User: The target is acyl-[acyl-carrier-protein]--UDP-N-acetylglucosamine O-acyltransferase from the spotted fever group, possibly just one domain.

Target sequence: MKVYDSVKCNVVFGSAISNIQLGNLEEAEKNIQMMEDMFNQNLVDQTDIATIYYAKAKLFNIQGKNYEALRRIDDTINACIENGMKPQDLFLTGSYFIKLDVLNNLKKHQEALSLLE

Starting nanobody, numbered sequentially: QVQLVESGGGLVQAGASLRLSCAASGSLKDGYIIEEGWYRQAPGKQRELVAAIRSGGGSTNYADSVKGRFTISRDRAKNMVYLQMNSLKPEDTAVYYCNFVFREDGKKENSWGQGTQVTVSS

Structure prediction before any mutation:
Amino acid sequence: MKVYDSVKCNVVFGSAISNIQLGNLEEAEKNIQMMEDMFNQNLVDQTDIATIYYAKAKLFNIQGKNYEALRRIDDTINACIENGMKPQDLFLTGSYFIKLDVLNNLKKHQEALSLLE
Amino acid sequence: QVQLVESGGGLVQAGASLRLSCAASGSLKDGYIIEEGWYRQAPGKQRELVAAIRSGGGSTNYADSVKGRFTISRDRAKNMVYLQMNSLKPEDTAVYYCNFVFREDGKKENSWGQGTQVTVSS
């Protein structure tokens, strides 16, 4: 099977999320850099940019870098919508939950409430 | 920024084929491509969509006047977008422009080439 880059990209994303959850932030950064390298080499589809932005948003969120996280989660949501994802898609839904968390951290509670409509 | 250069235009007889190429260069700072496409503008007319292909899913959109005759395609590895134009008609005479729709630094932007002339004689 010669789909290692595609399978490797999905595994690397999972590793990034796991490393973030475990607090292994240097390893998460390495995982994200690997995904970016694949994207910049055209080894993955343009739609995979959403997973890269998602991982970056999550990393910034755990680091307390709330403005950076907000930007990256907005980038994630825009990429998902522009790629045709529907509101019921779990990845898009998860992205909105991250945005809610980040907005609450920034004390932008009215913006956070508007997402729940 | 993304720069676009079209090629492949020329003078041909009705019924002939041409293949337009669009070479993309440069890089996006913190961005991604949403859609690639071809537009055309005949003298005295507004620029109109000919064909577009979305980055997500590869769905295509064609003007009614070119459906079945023109095919848009792309080669991501070479950063190329193509328009195969078959069964050309005099009404296809126009300057053809390559267009990329992209996000850069969170902003939705367009880049346009300088255009390539296609002239179809009777």

Reply: Every structure and binding verdict here comes from computation rather than experimental measurement.

User: The first mutant is Arg54His/Gly56Asp, in the binder's CDR2. Arg54 hydrogen-bonds to the backbone of target Glu82, and Gly56 grazes target Thr47 and Asn83. Hypothetically, would binding get worse or better?

Reply: Far worse, by prediction, with no reliable placement on the target. Histidine may fall short of Glu82, or aspartate may bring unwelcome charge near it. The starting design remains the current lead.

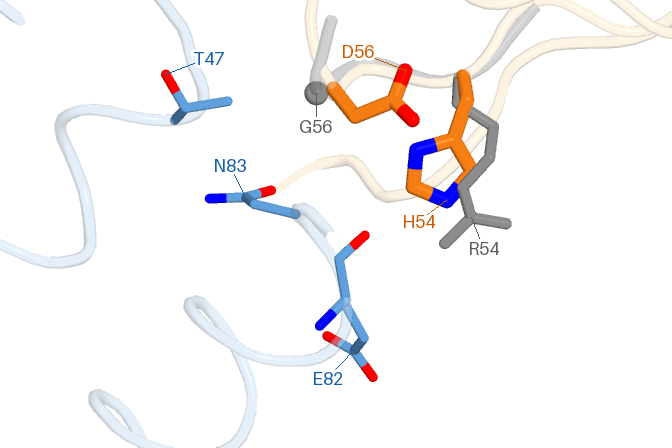
Arg54His/Gly56Asp laid onto the earlier pose near target Thr47, Glu82 and Asn83, with old side chains gray, new ones orange and target residues blue. Each close-up shows one of several predicted models, with close polar atoms joined by dashes; a bond that most other predictions lack is treated as absent in the text.

User: Binder Tyr32, in CDR1, rests against the target's helical Ile49, Tyr53 and Ala79, and hydrogen-bonds to Glu82 and the Ala79 backbone. Does Tyr32Val hold on as well?

Reply: No, its predicted hold is far weaker, and its position is uncertain. Valine is probably too short to span these helices, and it has no hydroxyl for hydrogen bonding.

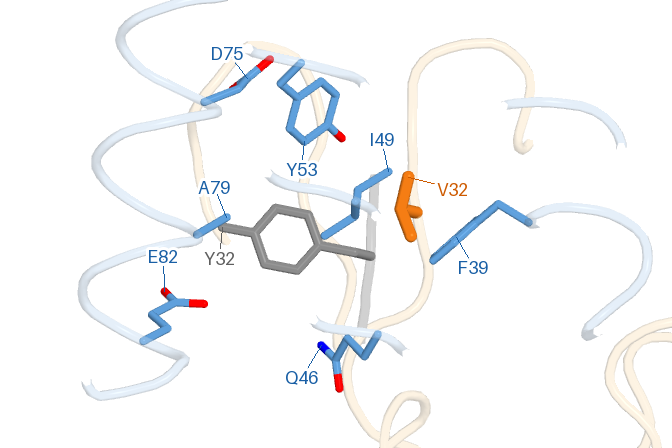
Tyr32Val with target Ile49, Tyr53, Ala79 and Glu82.

User: Asp105, in the binder's CDR3, forms a salt bridge with target Arg71. True or false: Asp105Tyr and the current lead bind about equally?

Reply: False; the mutant is predicted to bind far worse, with no trustworthy pose. A bulky neutral ring presumably cannot stand in for the charge pairing.

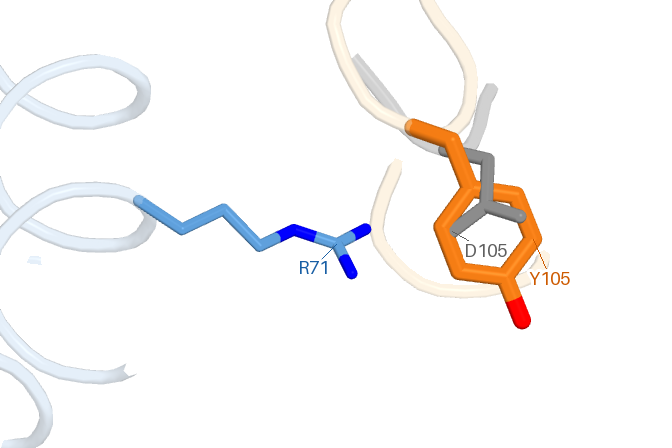
Asp105Tyr laid onto the earlier pose beside target Arg71.

User: Would Tyr32Arg, replacing the binder ring that lies against target Ile49, Tyr53 and Ala79, likely compromise the hold?

Reply: Yes, the modelled hold weakens, and no clear pose emerges. Arginine could in principle pair with target Glu82, but its flexible, charged side chain seems a poor match for the greasy surface alongside.

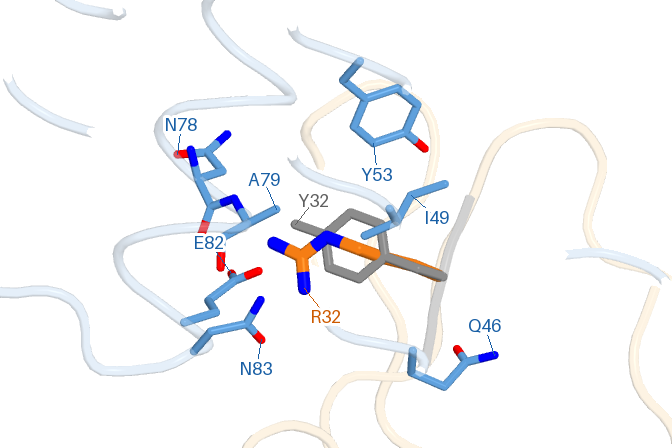
Tyr32Arg laid onto the earlier pose among target Ile49, Tyr53, Ala79 and Glu82.

User: Binder Ser55, in CDR2, sits against target Gln46. Binder Arg103, in CDR3, leans on target Asn78 and Glu82, forming a salt bridge with the latter. Is Ser55Pro/Arg103Ser beneficial, detrimental or neutral?

Reply: Strongly detrimental in the prediction, which leaves the placement unresolved. Serine cannot keep the salt bridge, and proline may distort CDR2, so either could be responsible.

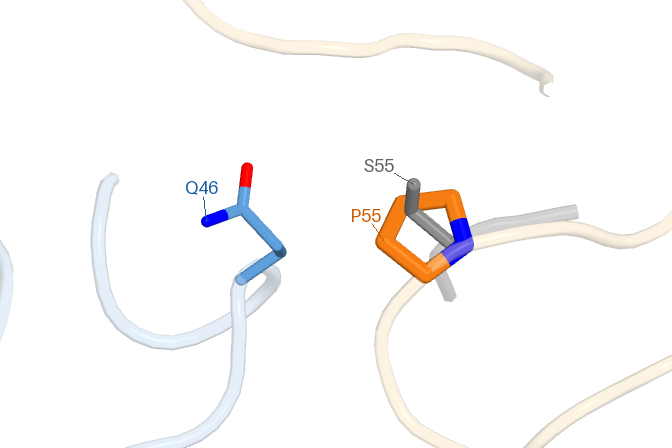
Ser55Pro laid onto the earlier pose beside target Gln46.

User: Tyr32Phe keeps the binder's ring against target Ile49 and Tyr53 but removes the hydroxyl near Ala79 and Glu82. Would that make binding worse or better?

Reply: Worse, as modelled, and the pose becomes doubtful. Since only the hydroxyl differs, its hydrogen bonding probably matters alongside the ring's packing.

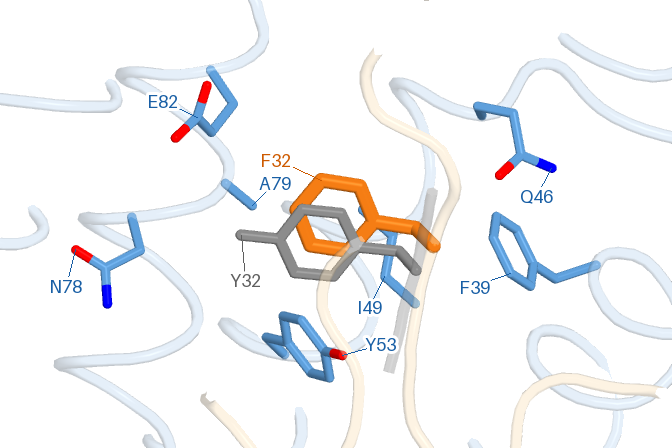
Tyr32Phe with target Ile49, Tyr53, Ala79 and Glu82.

User: Binder Ile33, in CDR1, hydrogen-bonds through its backbone to target Gln46. Does the Ile33Gly mutant hold on as well as before?

Reply: No, it is expected to hold less well, and it has no settled pose. Glycine keeps the backbone atoms, so the contact alone doesn't explain this. Added flexibility may loosen the loop next to binder Tyr32.

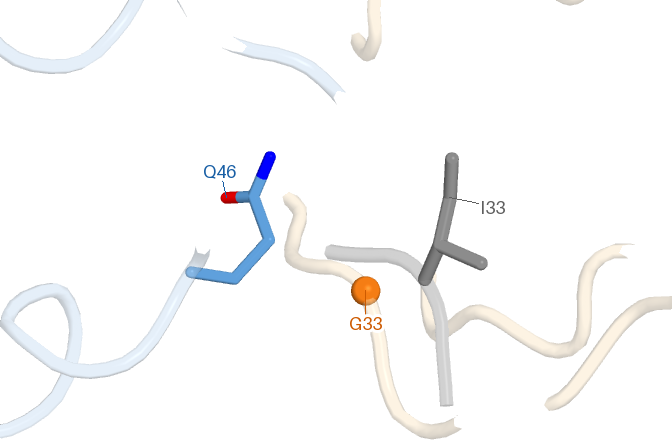
Ile33Gly beside target Gln46.

User: Tyr32Lys/Asp105Tyr replaces the binder's ring against target Ile49 and Ala79 and its salt bridge to Arg71. I claim it binds about like the current lead. True or false?

Reply: False; computed binding is far worse, without a dependable pose. Asp105Tyr already does comparable harm alone, so lysine's own effect can't be read from this pair.

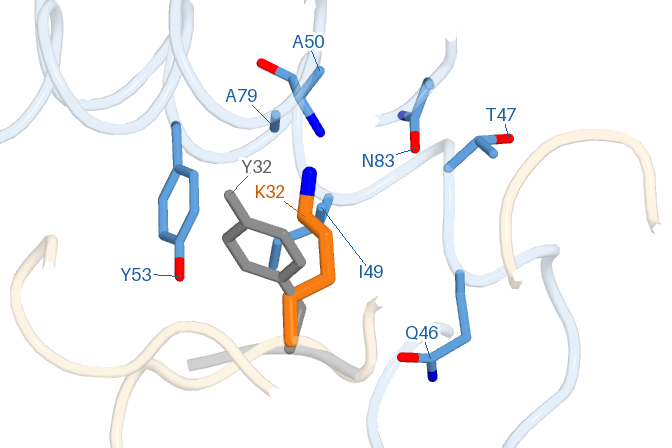
Tyr32Lys laid onto the earlier pose near target Gln46, Ile49, Tyr53 and Ala79.

User: Ile33Gly/Arg103Lys alters the binder's backbone link to target Gln46 and its salt bridge to Glu82. Is the hold likely to suffer?

Reply: Yes, severely by prediction, with no convincing placement. The drop exceeds that of Ile33Gly alone, hinting that lysine's charge cannot replace arginine's reach and broad, flat tip.

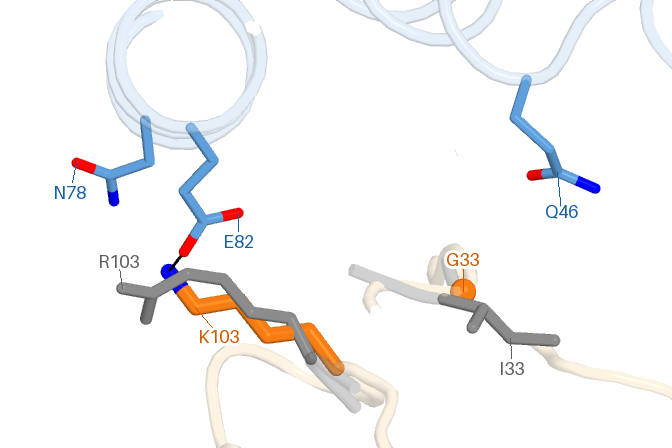
Ile33Gly/Arg103Lys with target Gln46, Asn78 and Glu82.

User: Tyr32Lys/Ser55Asn changes the binder residues touching target Ile49, Tyr53 and Ala79, and Gln46, respectively. Which label fits: beneficial, detrimental or neutral?

Reply: Heavily detrimental, as computed, and the binder's position is again unclear. Losing tyrosine is the likelier cause, given the other replacements there, though Ser55Asn is not tested separately.

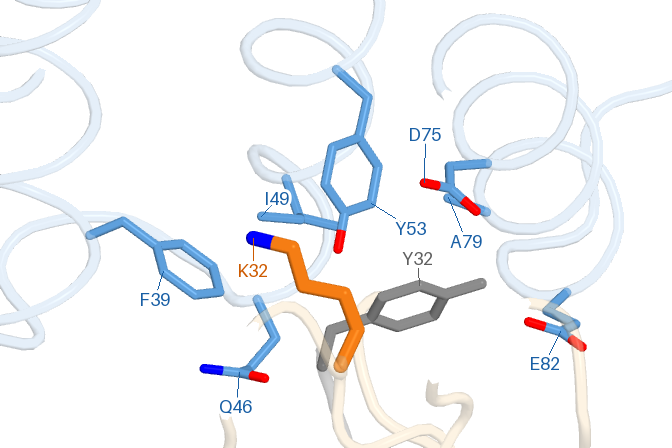
Tyr32Lys laid onto the earlier pose near target Ile49, Tyr53, Ala79 and Glu82.

User: Binder Gly106, in CDR3, only brushes target Arg71 and Asp75. Hypothetically, would Gly106Ser make binding worse or better?

Reply: Better, the prediction says. Ser106 hydrogen-bonds to Arg71 and Asp75, and binder Asp30 no longer sits close to the like-charged Asp75. A small hydroxyl that can donate and accept hydrogen bonds probably suits this mixed-charge patch. This mutant becomes the current lead.

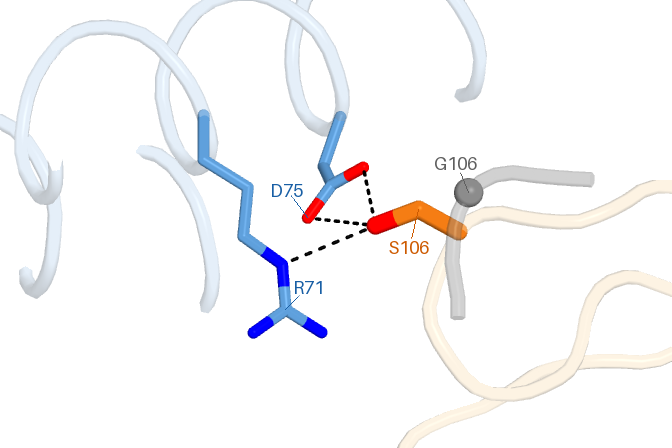
Gly106Ser with target Arg71 and Asp75.

User: Ser55Arg/Arg103Phe changes the binder's contact with target Gln46 and its charge pairing with Glu82. Does it hold on as well as the current lead?

Reply: No, the predicted hold is much weaker, and no pose is credible. Phenylalanine cannot form the salt bridge, a plausible cause, although the new arginine may contribute.

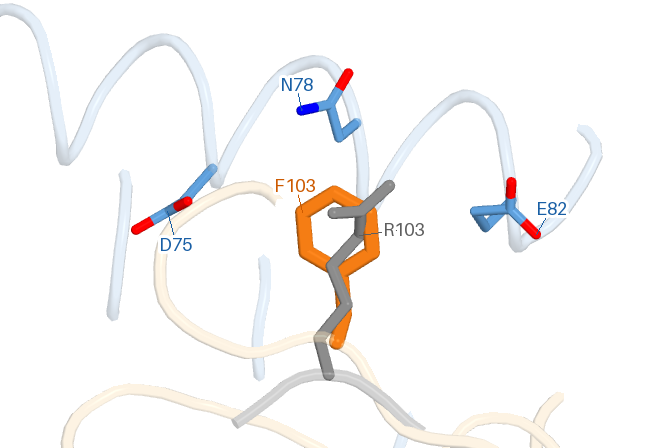
Arg103Phe with target Asp75, Asn78 and Glu82.

User: Binder Asp30, in CDR1, hydrogen-bonds to target Tyr53 and forms salt bridges with Arg71 and Arg72, while Ser55 meets Gln46. True or false: Asp30Phe/Ser55Trp binds about like the current lead?

Reply: False; it is predicted to bind better, in a shifted pose. Phe30 nestles against target Glu36, Phe39, Ile49, Ile52 and Tyr53, and its backbone hydrogen-bonds to Asn40. Trp55 lies against Gln46. Binder Tyr32 trades its Tyr53 contact for packing against Gln46 and Glu82, while the Arg54 bond to Glu82 and the Ser106 bond to Arg71 disappear. Burying more surface may outweigh the lost polar links, but neither replacement can take sole credit. The pair joins Ser106 in the current lead.

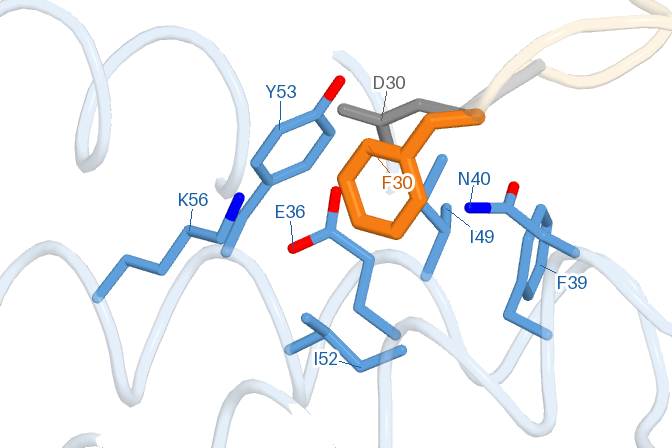
Asp30Phe, with the old binder laid onto the new pose, near target Glu36, Phe39, Asn40, Ile49 and Tyr53.

User: Binder Tyr32 now touches target Gln46, Ile49, Ala79 and Glu82, keeping its hydrogen bonds, while Arg54 merely skims Glu82. Would Tyr32Val/Arg54His compromise the hold?

Reply: Yes, the expected loss is large, and the pose is uncertain. Tyr32Val is similarly damaging alone in the starting design, which suggests the tyrosine still matters after the shift.

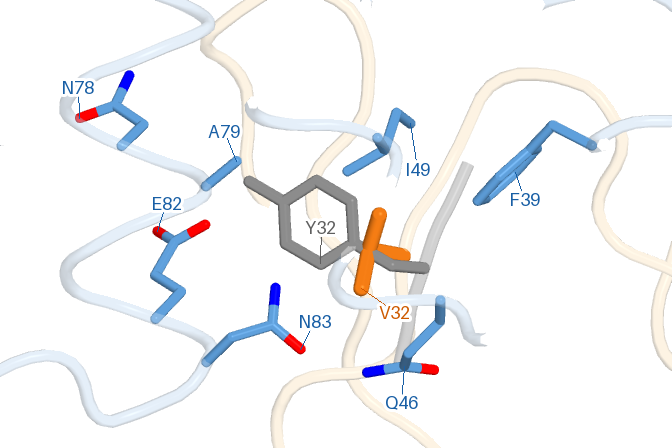
Tyr32Val laid onto the earlier pose among target Gln46, Ile49, Ala79 and Glu82.

User: Binder Trp55 rests on target Gln46. Is Trp55Tyr beneficial, detrimental or neutral?

Reply: Neutral, by prediction. Tyr55 also rests on Gln46, though binder Phe30 loses its backbone bond to target Asn40. Either flat ring seems able to cover the glutamine. The current lead keeps tryptophan.

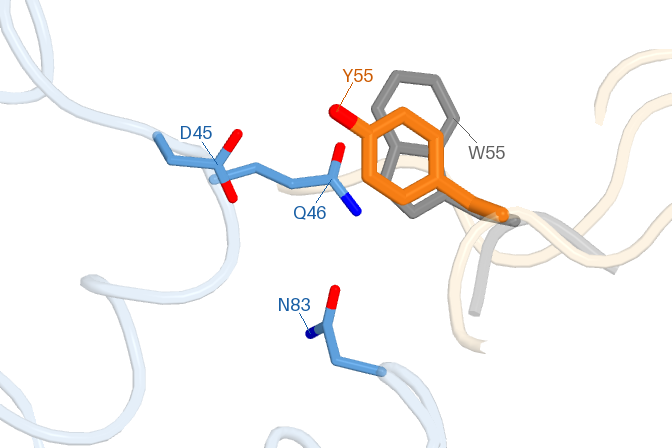
Trp55Tyr with target Asp45, Gln46 and Asn83.

User: Would Tyr32Leu, at the binder position contacting target Gln46, Ile49, Ala79 and Glu82, make binding worse or better?

Reply: Far worse, as modelled. Leu32 still touches Gln46 and Ala79, but loses Ile49, Glu82 and the hydrogen bonds, and binder Arg103 stops packing against Glu82. Hydrophobic bulk apparently cannot replace a long ring with a polar tip.

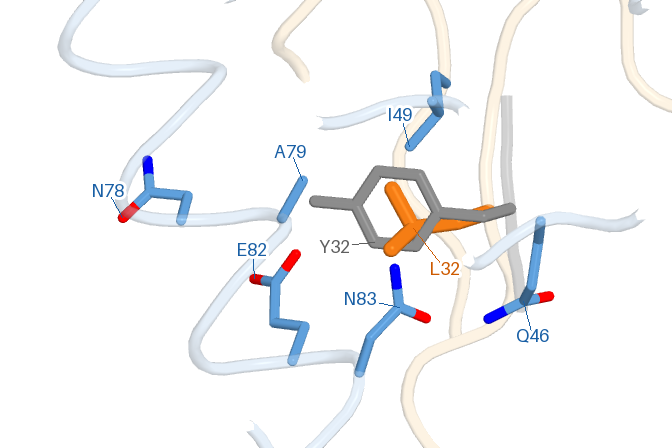
Tyr32Leu with target Gln46, Ile49, Ala79 and Glu82.

User: In the binder's CDR1, Leu28 has no lasting target contact, while Phe30 lies against target Glu36, Phe39, Ile49, Ile52 and Tyr53 and bonds through its backbone to Asn40. Does Leu28Ala/Phe30Asn hold on as well?

Reply: Yes, and the predicted hold is even better. Asn30 hydrogen-bonds to Glu36 and Asn40, keeping the backbone bond and the Ile49 contact, while Ala28 grazes Asn40. Binder Trp55 gains contact with target Asn83, and Ser106 bonds to target Tyr53. An amide may suit the polar edge of this patch better than a ring, though alanine's share is unknown. Both replacements enter the current lead.

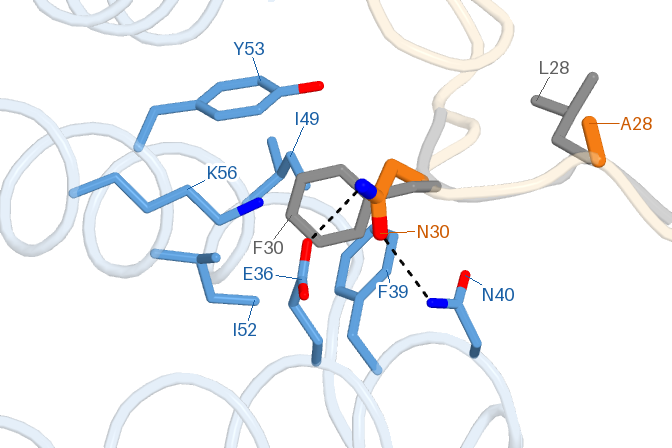
Leu28Ala/Phe30Asn with target Glu36, Phe39, Asn40, Ile49 and Tyr53.

User: Binder Trp55 covers target Gln46, Thr47 and Asn83, and Gly56 lightly touches Glu82, Asn83 and Gly84. True or false: Trp55Ser/Gly56Ala binds about like the current lead?

Reply: False; computed binding is far worse, and the pose moves. Ser55 only skims target Asp45, Gln46 and Thr47, while Ala56 presses on Asn83. Binder Asn30 loses its bonds to Glu36 and Asn40, and new CDR1 contacts with Tyr53 and Gln46 apparently don't compensate. Removing the ring or crowding position 56 could each displace the binder.

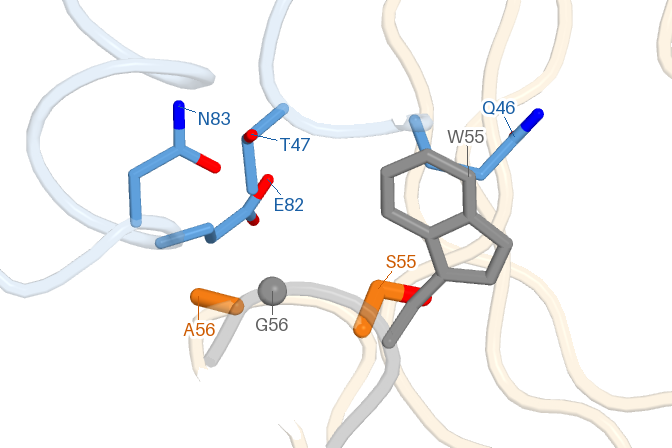
Trp55Ser/Gly56Ala, with the old binder laid onto the new pose, near target Gln46, Thr47, Glu82 and Asn83.

User: Which design is best overall, and what does this target want?

Reply: The best carries Leu28Ala/Asp30Asn/Ser55Trp/Gly106Ser. It is predicted to bind far better than the start, with moderate confidence in its interface.

Its sequence: QVQLVESGGGLVQAGASLRLSCAASGSAKNGYIIEEGWYRQAPGKQRELVAAIRWGGGSTNYADSVKGRFTISRDRAKNMVYLQMNSLKPEDTAVYYCNFVFREDSKKENSWGQGTQVTVSS

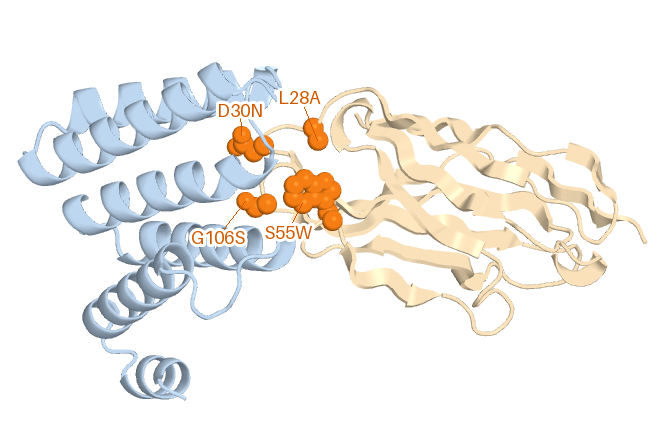
The whole final complex, target pale blue and binder pale orange, with side chains that differ from the start as orange spheres.

The predictions favor tyrosine at binder position 32, spanning target Gln46, Ile49 and Ala79 and hydrogen-bonding to Glu82. They favor arginine at 103 to pair with Glu82, though it is only changed alongside other positions. Binder Ile33 bonds through its backbone to Gln46, and Ile34, never varied, rests on Glu82.

Around that core, they favor a neutral amide at binder position 30 for target Glu36 and Asn40, accompanied by alanine at 28. Position 55 suits an aromatic ring over Gln46, and 106 a small hydroxyl near Asp75 and Tyr53.

They argue against every tested substitute for binder Tyr32, even phenylalanine, and against glycine at 33, tyrosine in place of Asp105, and shrinking Trp55 while enlarging Gly56.